# Reading a nanobody interface on an RCK domain

The surface this nanobody covers is a short stretch of beta strand with helices on either side, largely hydrophobic and bordered by a serine-bearing loop. It belongs to an RCK N-terminal domain-containing protein from Desulfobulbaceae bacterium A2.

Target sequence: MEYSPMHLVFYAAADGEAARGYAKRLQTLPCCGAMIVLPGGCRLNTPRCLELRSGDIIILFAADRAELEGLLASSEIFEGFRVVCVLPDLAPETLHLAGSFNPRFITTVESSLTDLSAVLHKMQLSGRSPPCMSGTSTGEPTCR

Starting nanobody: EVQLVESGGGLVQAGGSLRLSCVASGIDFRGALLAWYRQPPGNERDWVATIAYESTGYADSVKGRFTVSRDNAKNTLYLQMNSLEPEDTATYYCWDFYNDIWGQGTLVTVSS

Here is the predicted structure of the unmutated complex.
Amino acid sequence: MEYSPMHLVFYAAADGEAARGYAKRLQTLPCCGAMIVLPGGCRLNTPRCLELRSGDIIILFAADRAELEGLLASSEIFEGFRVVCVLPDLAPETLHLAGSFNPRFITTVESSLTDLSAVLHKMQLSGRSPPCMSGTSTGEPTCR
Amino acid sequence: EVQLVESGGGLVQAGGSLRLSCVASGIDFRGALLAWYRQPPGNERDWVATIAYESTGYADSVKGRFTVSRDNAKNTLYLQMNSLEPEDTATYYCWDFYNDIWGQGTLVTVSS
Repeated sequence: MEYSPMHLVFYAAADGEAARGYAKRLQTLPCCGAMIVLPGGCRLNTPRCLELRSGDIIILFAADRAELEGLLASSEIFEGFRVVCVLPDLAPETLHLAGSFNPRFITTVESSLTDLSAVLHKMQLSGRSPPCMSGTSTGEPTCR
Repeated sequence: EVQLVESGGGLVQAGGSLRLSCVASGIDFRGALLAWYRQPPGNERDWVATIAYESTGYADSVKGRFTVSRDNAKNTLYLQMNSLEPEDTATYYCWDFYNDIWGQGTLVTVSS
């Protein structure tokens, strides 16, 4: 039985220049070499989005609060995944919306990638599990 | 148990500076999203500043005067307050987003 690799997915609320630029920055990181970039708005409504597995890491990107609200309209499709949010700011209204995704990590569009890179690396290590296991893990080298 | 304990409040003259501290225990401090709020006398709590790793956000009323920072080795969140005005008089609280836990607050009084 072969160990299934974990997916790292970039999902933007809208397919715009901000999202594309941020995704390109992420793709320069070693931890993001196999990152799957999904176009915003319609990718998760296709059969291909049903191929994602429990415990996969989804990076949600919103360039503004309206885009974040748009992601909330489909928030149930992110259940069972480990969510990282890239937000336009850290204002209370933005954080309130983001809390609905129960995120493991929050950063902003303008933040450096240093901390996000470290968090993603750690999450990818802790998410390595035997086949047929839940994507949520704790303990030994897979501690959260 | 998760605890947040603020300190550093006191009486200061307008134009002065003060640094508040919030010591956290029982949390993954490096990964925490932490914020300062303040409650002026007779008013509701207002957001002041938020920090998550290197990301920060500030209320318009404090931009350029206040700086939020943290020391991961000491599990301590800071609020550096410069150019204080009487309107900054409030009880200041720290808040942990992920655990939804508040500190007990530290009183800052700015005299004119």

All structures and changes in binding described here are predictions, not measurements. Residues are numbered sequentially along each chain, not by an antibody scheme.

At the start, binder Leu33 (CDR1) and Phe97 (CDR3) rest against target Leu95 and Ile106, while binder Tyr98 hydrogen-bonds to the strand's backbone. In CDR2, Tyr53 covers target Phe105, Asp115 and Val119, and binder Glu54 and Ser55 engage the serine loop. Each variant is made from and compared with the baseline, the best design so far.

## 1. T50V and E54R

The T50V/E54R variant is predicted to lose affinity. In the baseline, binder Thr50 touches target Leu90, and binder Glu54 hydrogen-bonds to target Ser112 near the like-charged Asp115. Arginine might seem a better neighbour for that acid, but the variant has no reliable pose to show what either edit does.

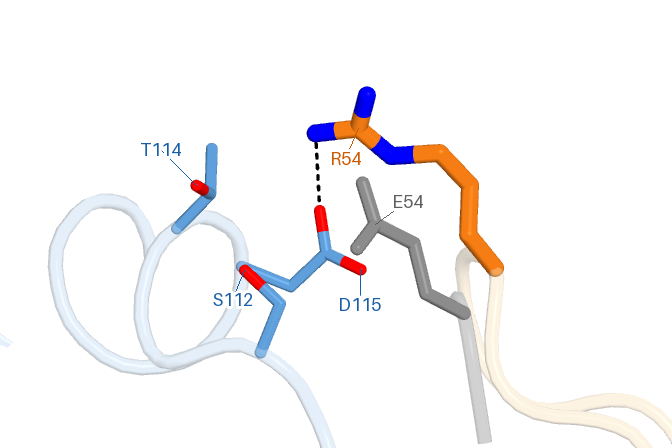
E54R beside target Ser112, Thr114 and Asp115, with the old side chain gray, the new one orange and target residues blue. Only one of the repeated predictions is pictured each time, with dashes for its possible hydrogen bonds; the text goes by what most predictions agree on, which may be fewer bonds.

## 2. L33Y and E54N

Predicted binding strength for L33Y/E54N is far lower than for the baseline. Tyrosine brings bulk and a hydroxyl where leucine meets target Leu95 and Ile106, while asparagine shortens and neutralizes the partner of target Ser112. Their new contacts are uncertain.

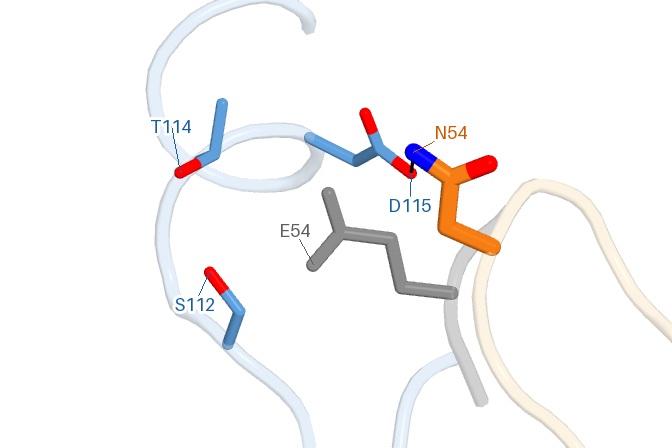
E54N with target Ser112, Thr114 and Asp115.

## 3. A52G

A52G appears highly detrimental to modelled binding. Binder Ala52 only grazes target Leu90 and Ile106, and the variant cannot be placed confidently, so contacts do not explain the loss. Glycine may make CDR2 too flexible.

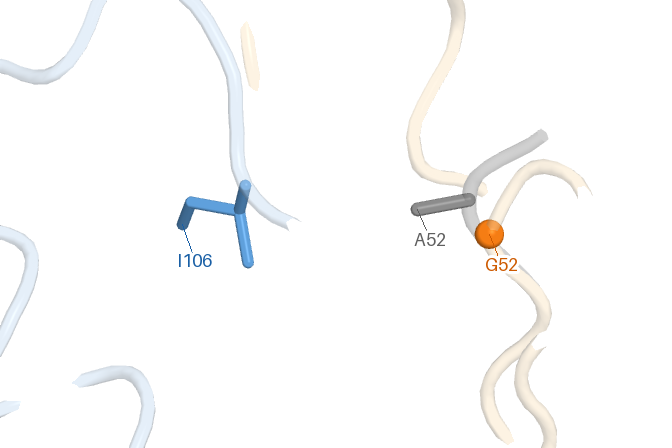
A52G next to target Ile106.

## 4. L33Y and F97M

Together, L33Y and F97M reduce computed affinity. Both original side chains lie against target Leu95 and Ile106, with binder Phe97 also reaching target Gly99. No dependable pose emerges, but reshaping both plausibly disturbs a shared hydrophobic fit.

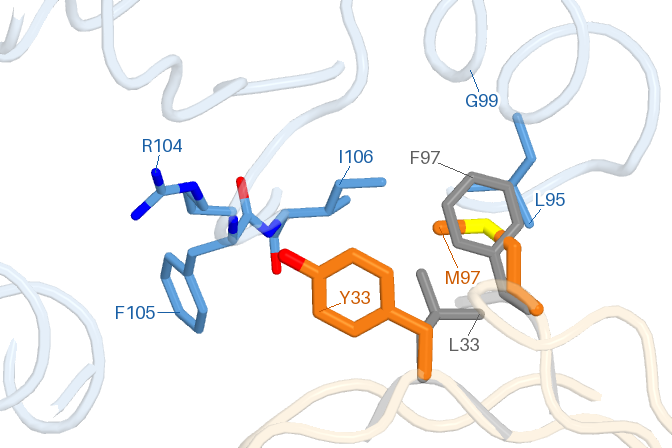
L33Y and F97M laid onto the baseline pose, near target Leu95, Gly99 and Ile106.

## 5. T56D and G57T

With T56D and G57T in place, predicted binding is much weaker. Both original residues merely brush target Leu90, and the new arrangement is unresolved, so contacts say little. An added charge or a branched side chain replacing glycine could be responsible.

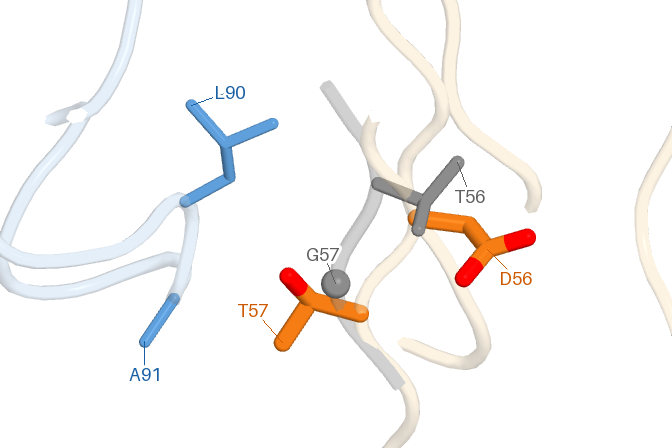
T56D and G57T beside target Leu90 and Ala91.

## 6. E54D and F97S

The E54D/F97S variant is expected to lose affinity. Aspartate shortens the acid facing target Ser112, and serine removes the ring covering target Leu95, Gly99 and Ile106. The pose is uncertain, and this pair alone cannot separate the effects.

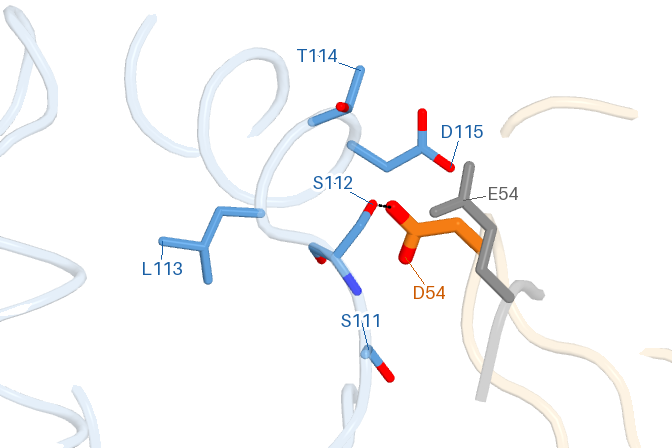
E54D alongside target Ser111 through Asp115.

## 7. L33Y

Modelled binding for L33Y alone seems weaker than for the baseline. Although its placement is unclear, tyrosine may fit target Leu95 and Ile106 less well than leucine does. The larger loss in variant 2 suggests that E54N carries its own cost there.

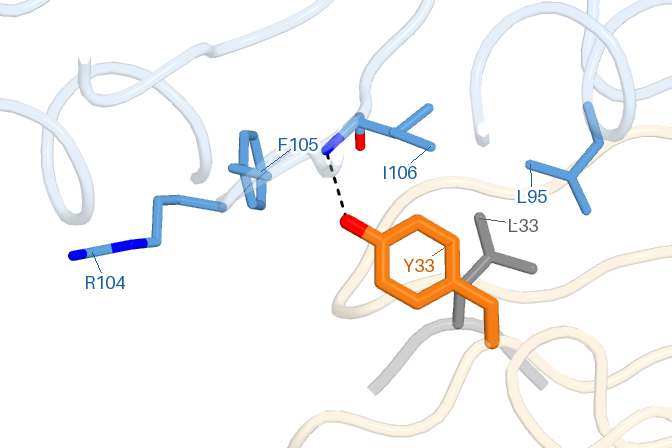
L33Y with target Leu95, Arg104, Phe105 and Ile106.

## 8. S55N and Y98F

S55N with Y98F appears very detrimental to predicted binding. Binder Ser55 hydrogen-bonds to target Ser111, while binder Tyr98 leans on target Arg104 and bonds to the backbone of Ile106. Asparagine enlarges the first and phenylalanine strips the hydroxyl from the second, but no trustworthy structure shows which matters.

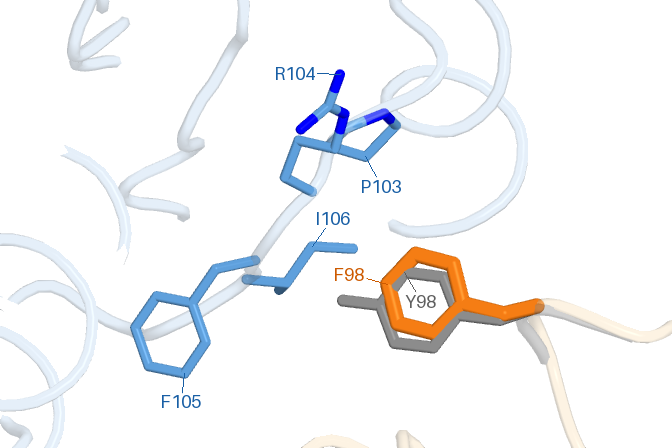
Y98F overlaid on the baseline pose, beside target Pro103 through Ile106.

## 9. Y53K and F97T

The Y53K/F97T pair reduces predicted affinity. It removes the aromatic ring over target Phe105 and Val119 and the one over target Leu95 and Ile106. Lost hydrophobic coverage is a reasonable guess, since the new contacts cannot be assigned.

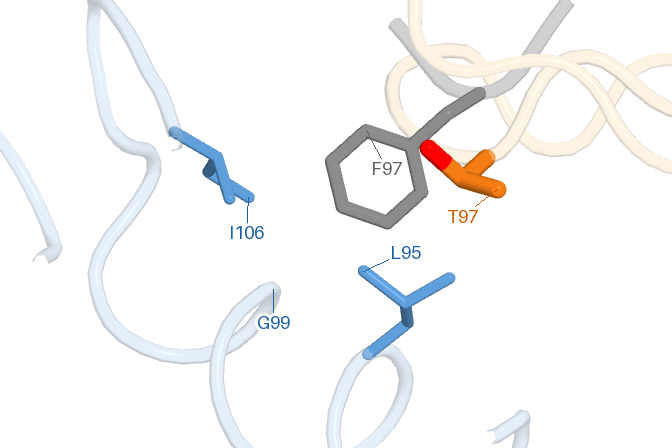
F97T near target Leu95, Gly99 and Ile106.

## 10. F97L

With F97L in place, computed binding is far weaker, and no convincing pose results. Leucine is still hydrophobic, so the surface formed by target Leu95, Gly99 and Ile106 may need phenylalanine's reach and flat face. The starting design remains the baseline.

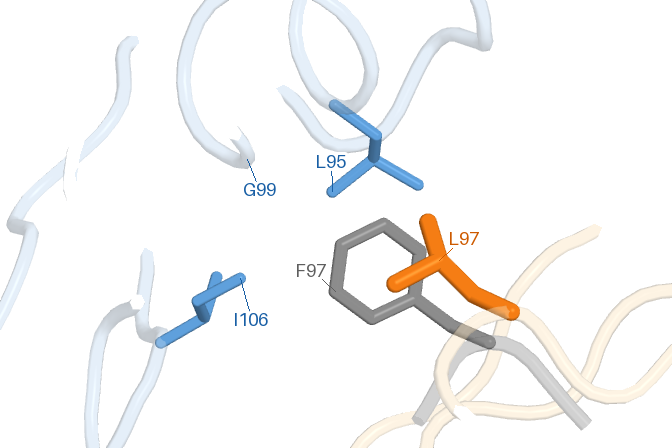
F97L with target Leu95, Gly99 and Ile106.

## 11. E54D

The E54D variant is predicted to gain a great deal of affinity. Binder Asp54 keeps the hydrogen bond to target Ser112, also bonds to that residue's backbone, and no longer holds its charge close to target Asp115. The shorter acid probably improves geometry while easing repulsion, which points to F97S as the liability in variant 6. E54D is carried forward.

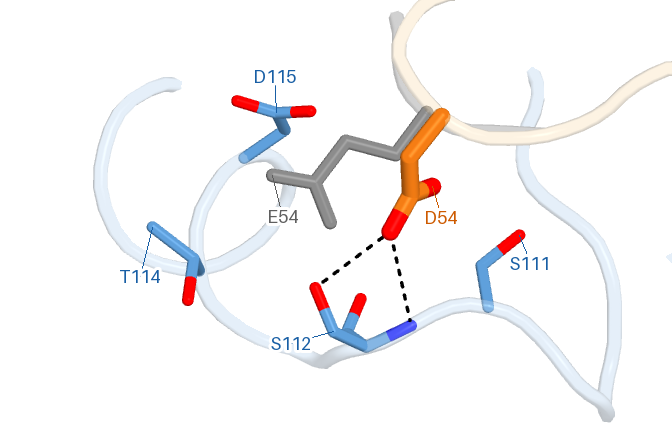
E54D beside target Ser111, Ser112, Thr114 and Asp115.

## 12. Y53M and D54L

Computed binding strength for Y53M/D54L is far below the new baseline's. Methionine replaces the ring against target Phe105 and Asp115, and leucine's side chain cannot hydrogen-bond to target Ser112. The pose is unreliable, but losing that polar anchor likely contributes.

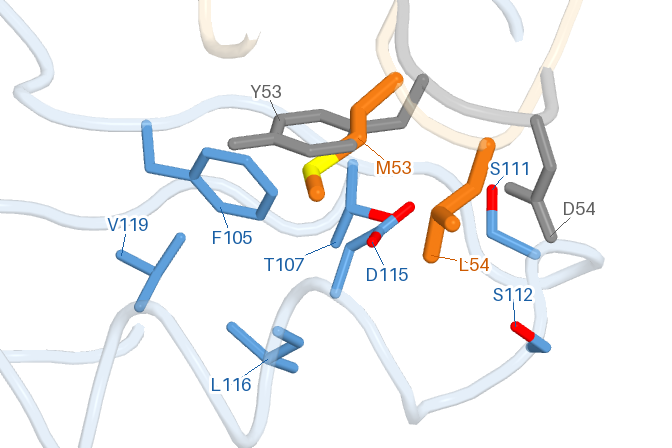
Y53M and D54L laid onto the baseline pose, near target Phe105, Ser112, Asp115 and Val119.

## 13. L33M

L33M appears strongly detrimental to predicted binding. Methionine is similar to leucine in size but unbranched and more flexible. Its contacts are undetermined, though the result suggests that target Leu95 and Ile106 select for shape as well as hydrophobicity.

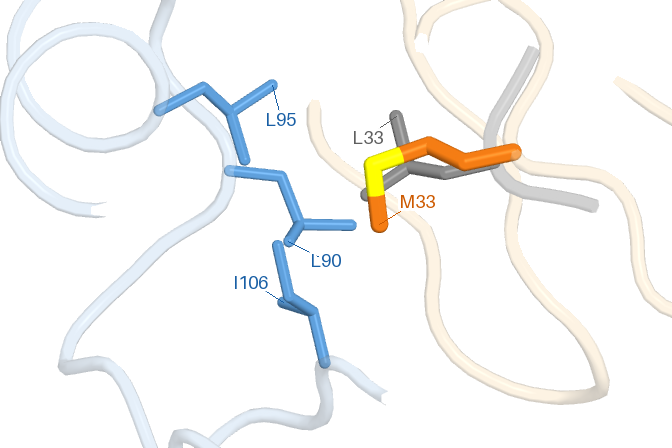
L33M among target Leu90, Leu95 and Ile106.

## 14. L33P and D54M

L33P with D54M greatly reduces modelled affinity. Binder Pro33 retains target Ile106 but loses Leu95, and binder Met54 trades hydrogen bonding with target Ser112 for contact with Asp115. Binder Arg30 also comes near the like-charged target Lys122. Any of these changes could contribute.

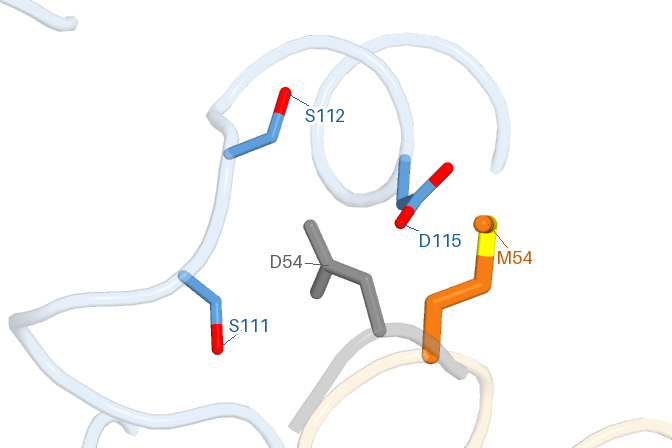
D54M with target Ser111, Ser112 and Asp115.

## 15. L33F

With L33F in place, binding is expected to be much weaker. The variant has no well-defined pose, but a ring may crowd target Leu95 and Ile106, where leucine fits. Tyrosine's hydroxyl is therefore unlikely to be the whole problem in variant 7.

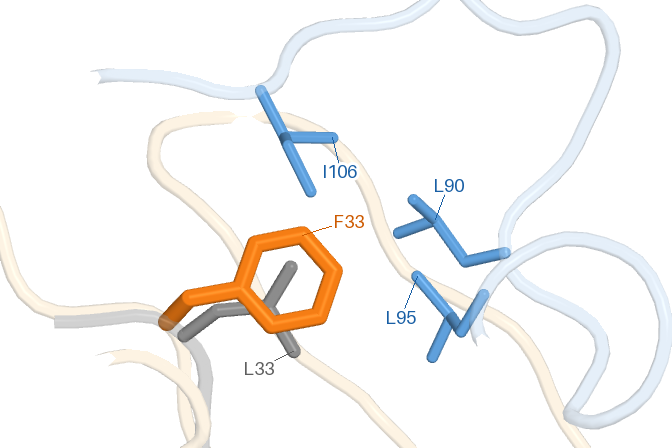
L33F among target Leu90, Leu95 and Ile106.

## 16. Y53G and Y98F

The Y53G/Y98F variant is predicted to gain affinity. Binder Phe98 gives up the backbone hydrogen bond but lies along target Pro103, Arg104, Phe105 and Ile106, a broader footprint than tyrosine's. Binder Gly53 leaves target Phe105 and scarcely reaches Asp115, which now forms a salt bridge with binder Arg70.

Neither edit can be credited alone, though Y98F is evidently tolerable here, casting suspicion on S55N in variant 8. Both edits join the baseline.

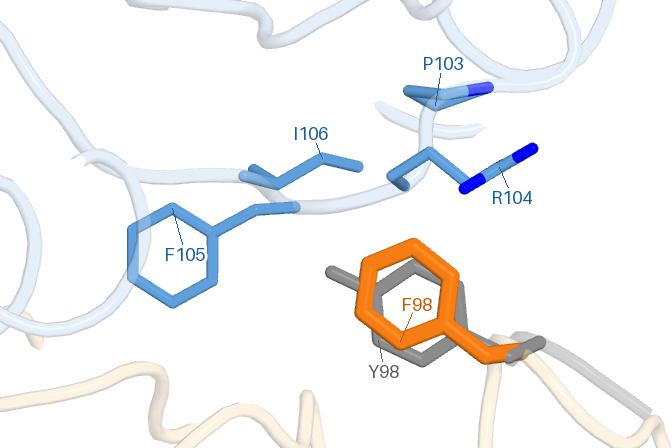
Y98F beside target Pro103, Arg104, Phe105 and Ile106.

## 17. D54E and S55R

Predicted binding for D54E/S55R seems far weaker than for the baseline. Before the edits, binder Asp54 hydrogen-bonds to target Ser111 and Ser112, and binder Ser55 to target Thr108 and Ser111. Longer side chains probably overshoot this close network, although no firm pose confirms it.

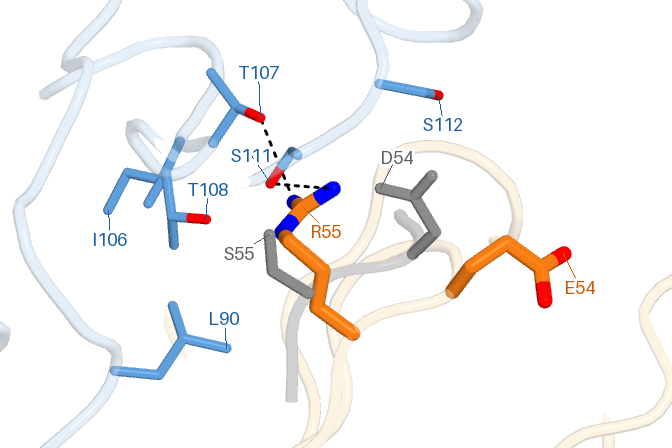
D54E and S55R near target Leu90, Thr108, Ser111 and Ser112.

## 18. G31F and G57A

G31F with G57A appears beneficial to modelled binding. Where glycine hardly meets target Phe105, binder Phe31 covers it along with target Asp115, Ala118 and Val119, much of the surface once under binder Tyr53. Binder Ala57 turns a glancing contact with target Leu90 into packing.

Binder Trp47 loses target Ala91, and binder Arg70 loses its salt bridge. The added nonpolar contact presumably outweighs these losses, though each edit's share is unknown. Both are kept.

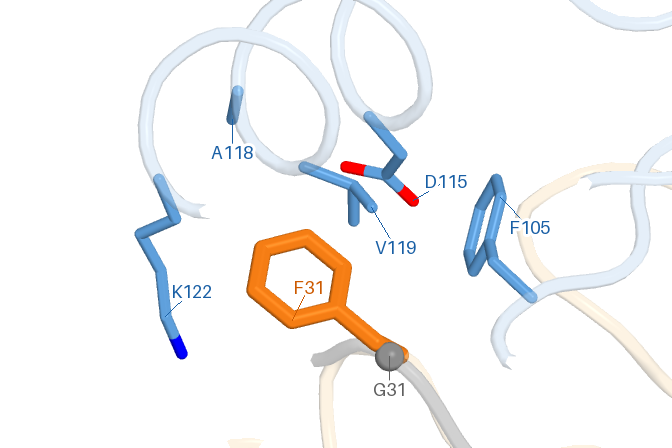
G31F with target Phe105, Asp115, Ala118, Val119 and Lys122.

## What this target wants from a binder

The best design is variant 18, which carries G31F, Y53G, E54D, G57A and Y98F and is predicted to bind far better than the start.

Final nanobody: EVQLVESGGGLVQAGGSLRLSCVASGIDFRFALLAWYRQPPGNERDWVATIAGDSTAYADSVKGRFTVSRDNAKNTLYLQMNSLEPEDTATYYCWDFFNDIWGQGTLVTVSS

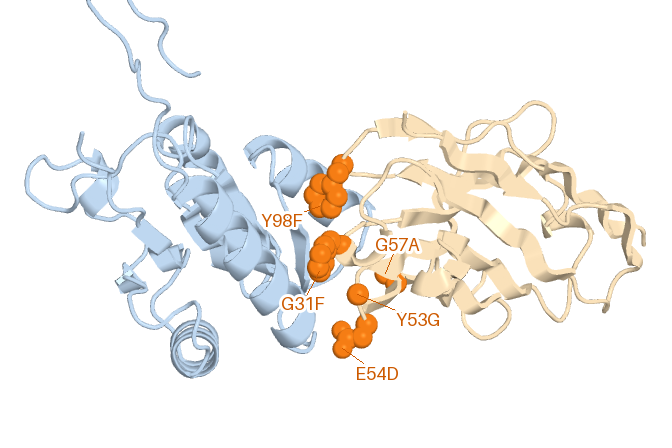
The final complex, with the target pale blue, the binder pale orange and side chains that differ from the start as orange spheres.

The predictions favor closely fitted hydrophobic side chains over the strand and its neighbouring helices. In the confidently modelled final interface, binder Leu33 and Phe97 cover target Leu95 and Ile106, binder Phe98 follows target Pro103 through Ile106, and binder Phe31 spans target Phe105 and Val119. The binder's small Thr50, Ala52 and Ala57 gather around target Leu90.

At the polar edge, they favor short hydrogen-bonding side chains: binder Asp54, the only edit shown to help on its own, and Ser55 serve target Thr108, Ser111 and Ser112. Binder Asp28 and Arg30 add salt bridges to target Lys122 and Asp115 respectively, though no edit tests their importance.

On the binder, the predictions argue against replacing Leu33 or Phe97, even conservatively, and against glycine at position 52. Less directly, because the evidence comes from paired edits, they also disfavor long or nonpolar side chains at position 54 and larger ones at position 55.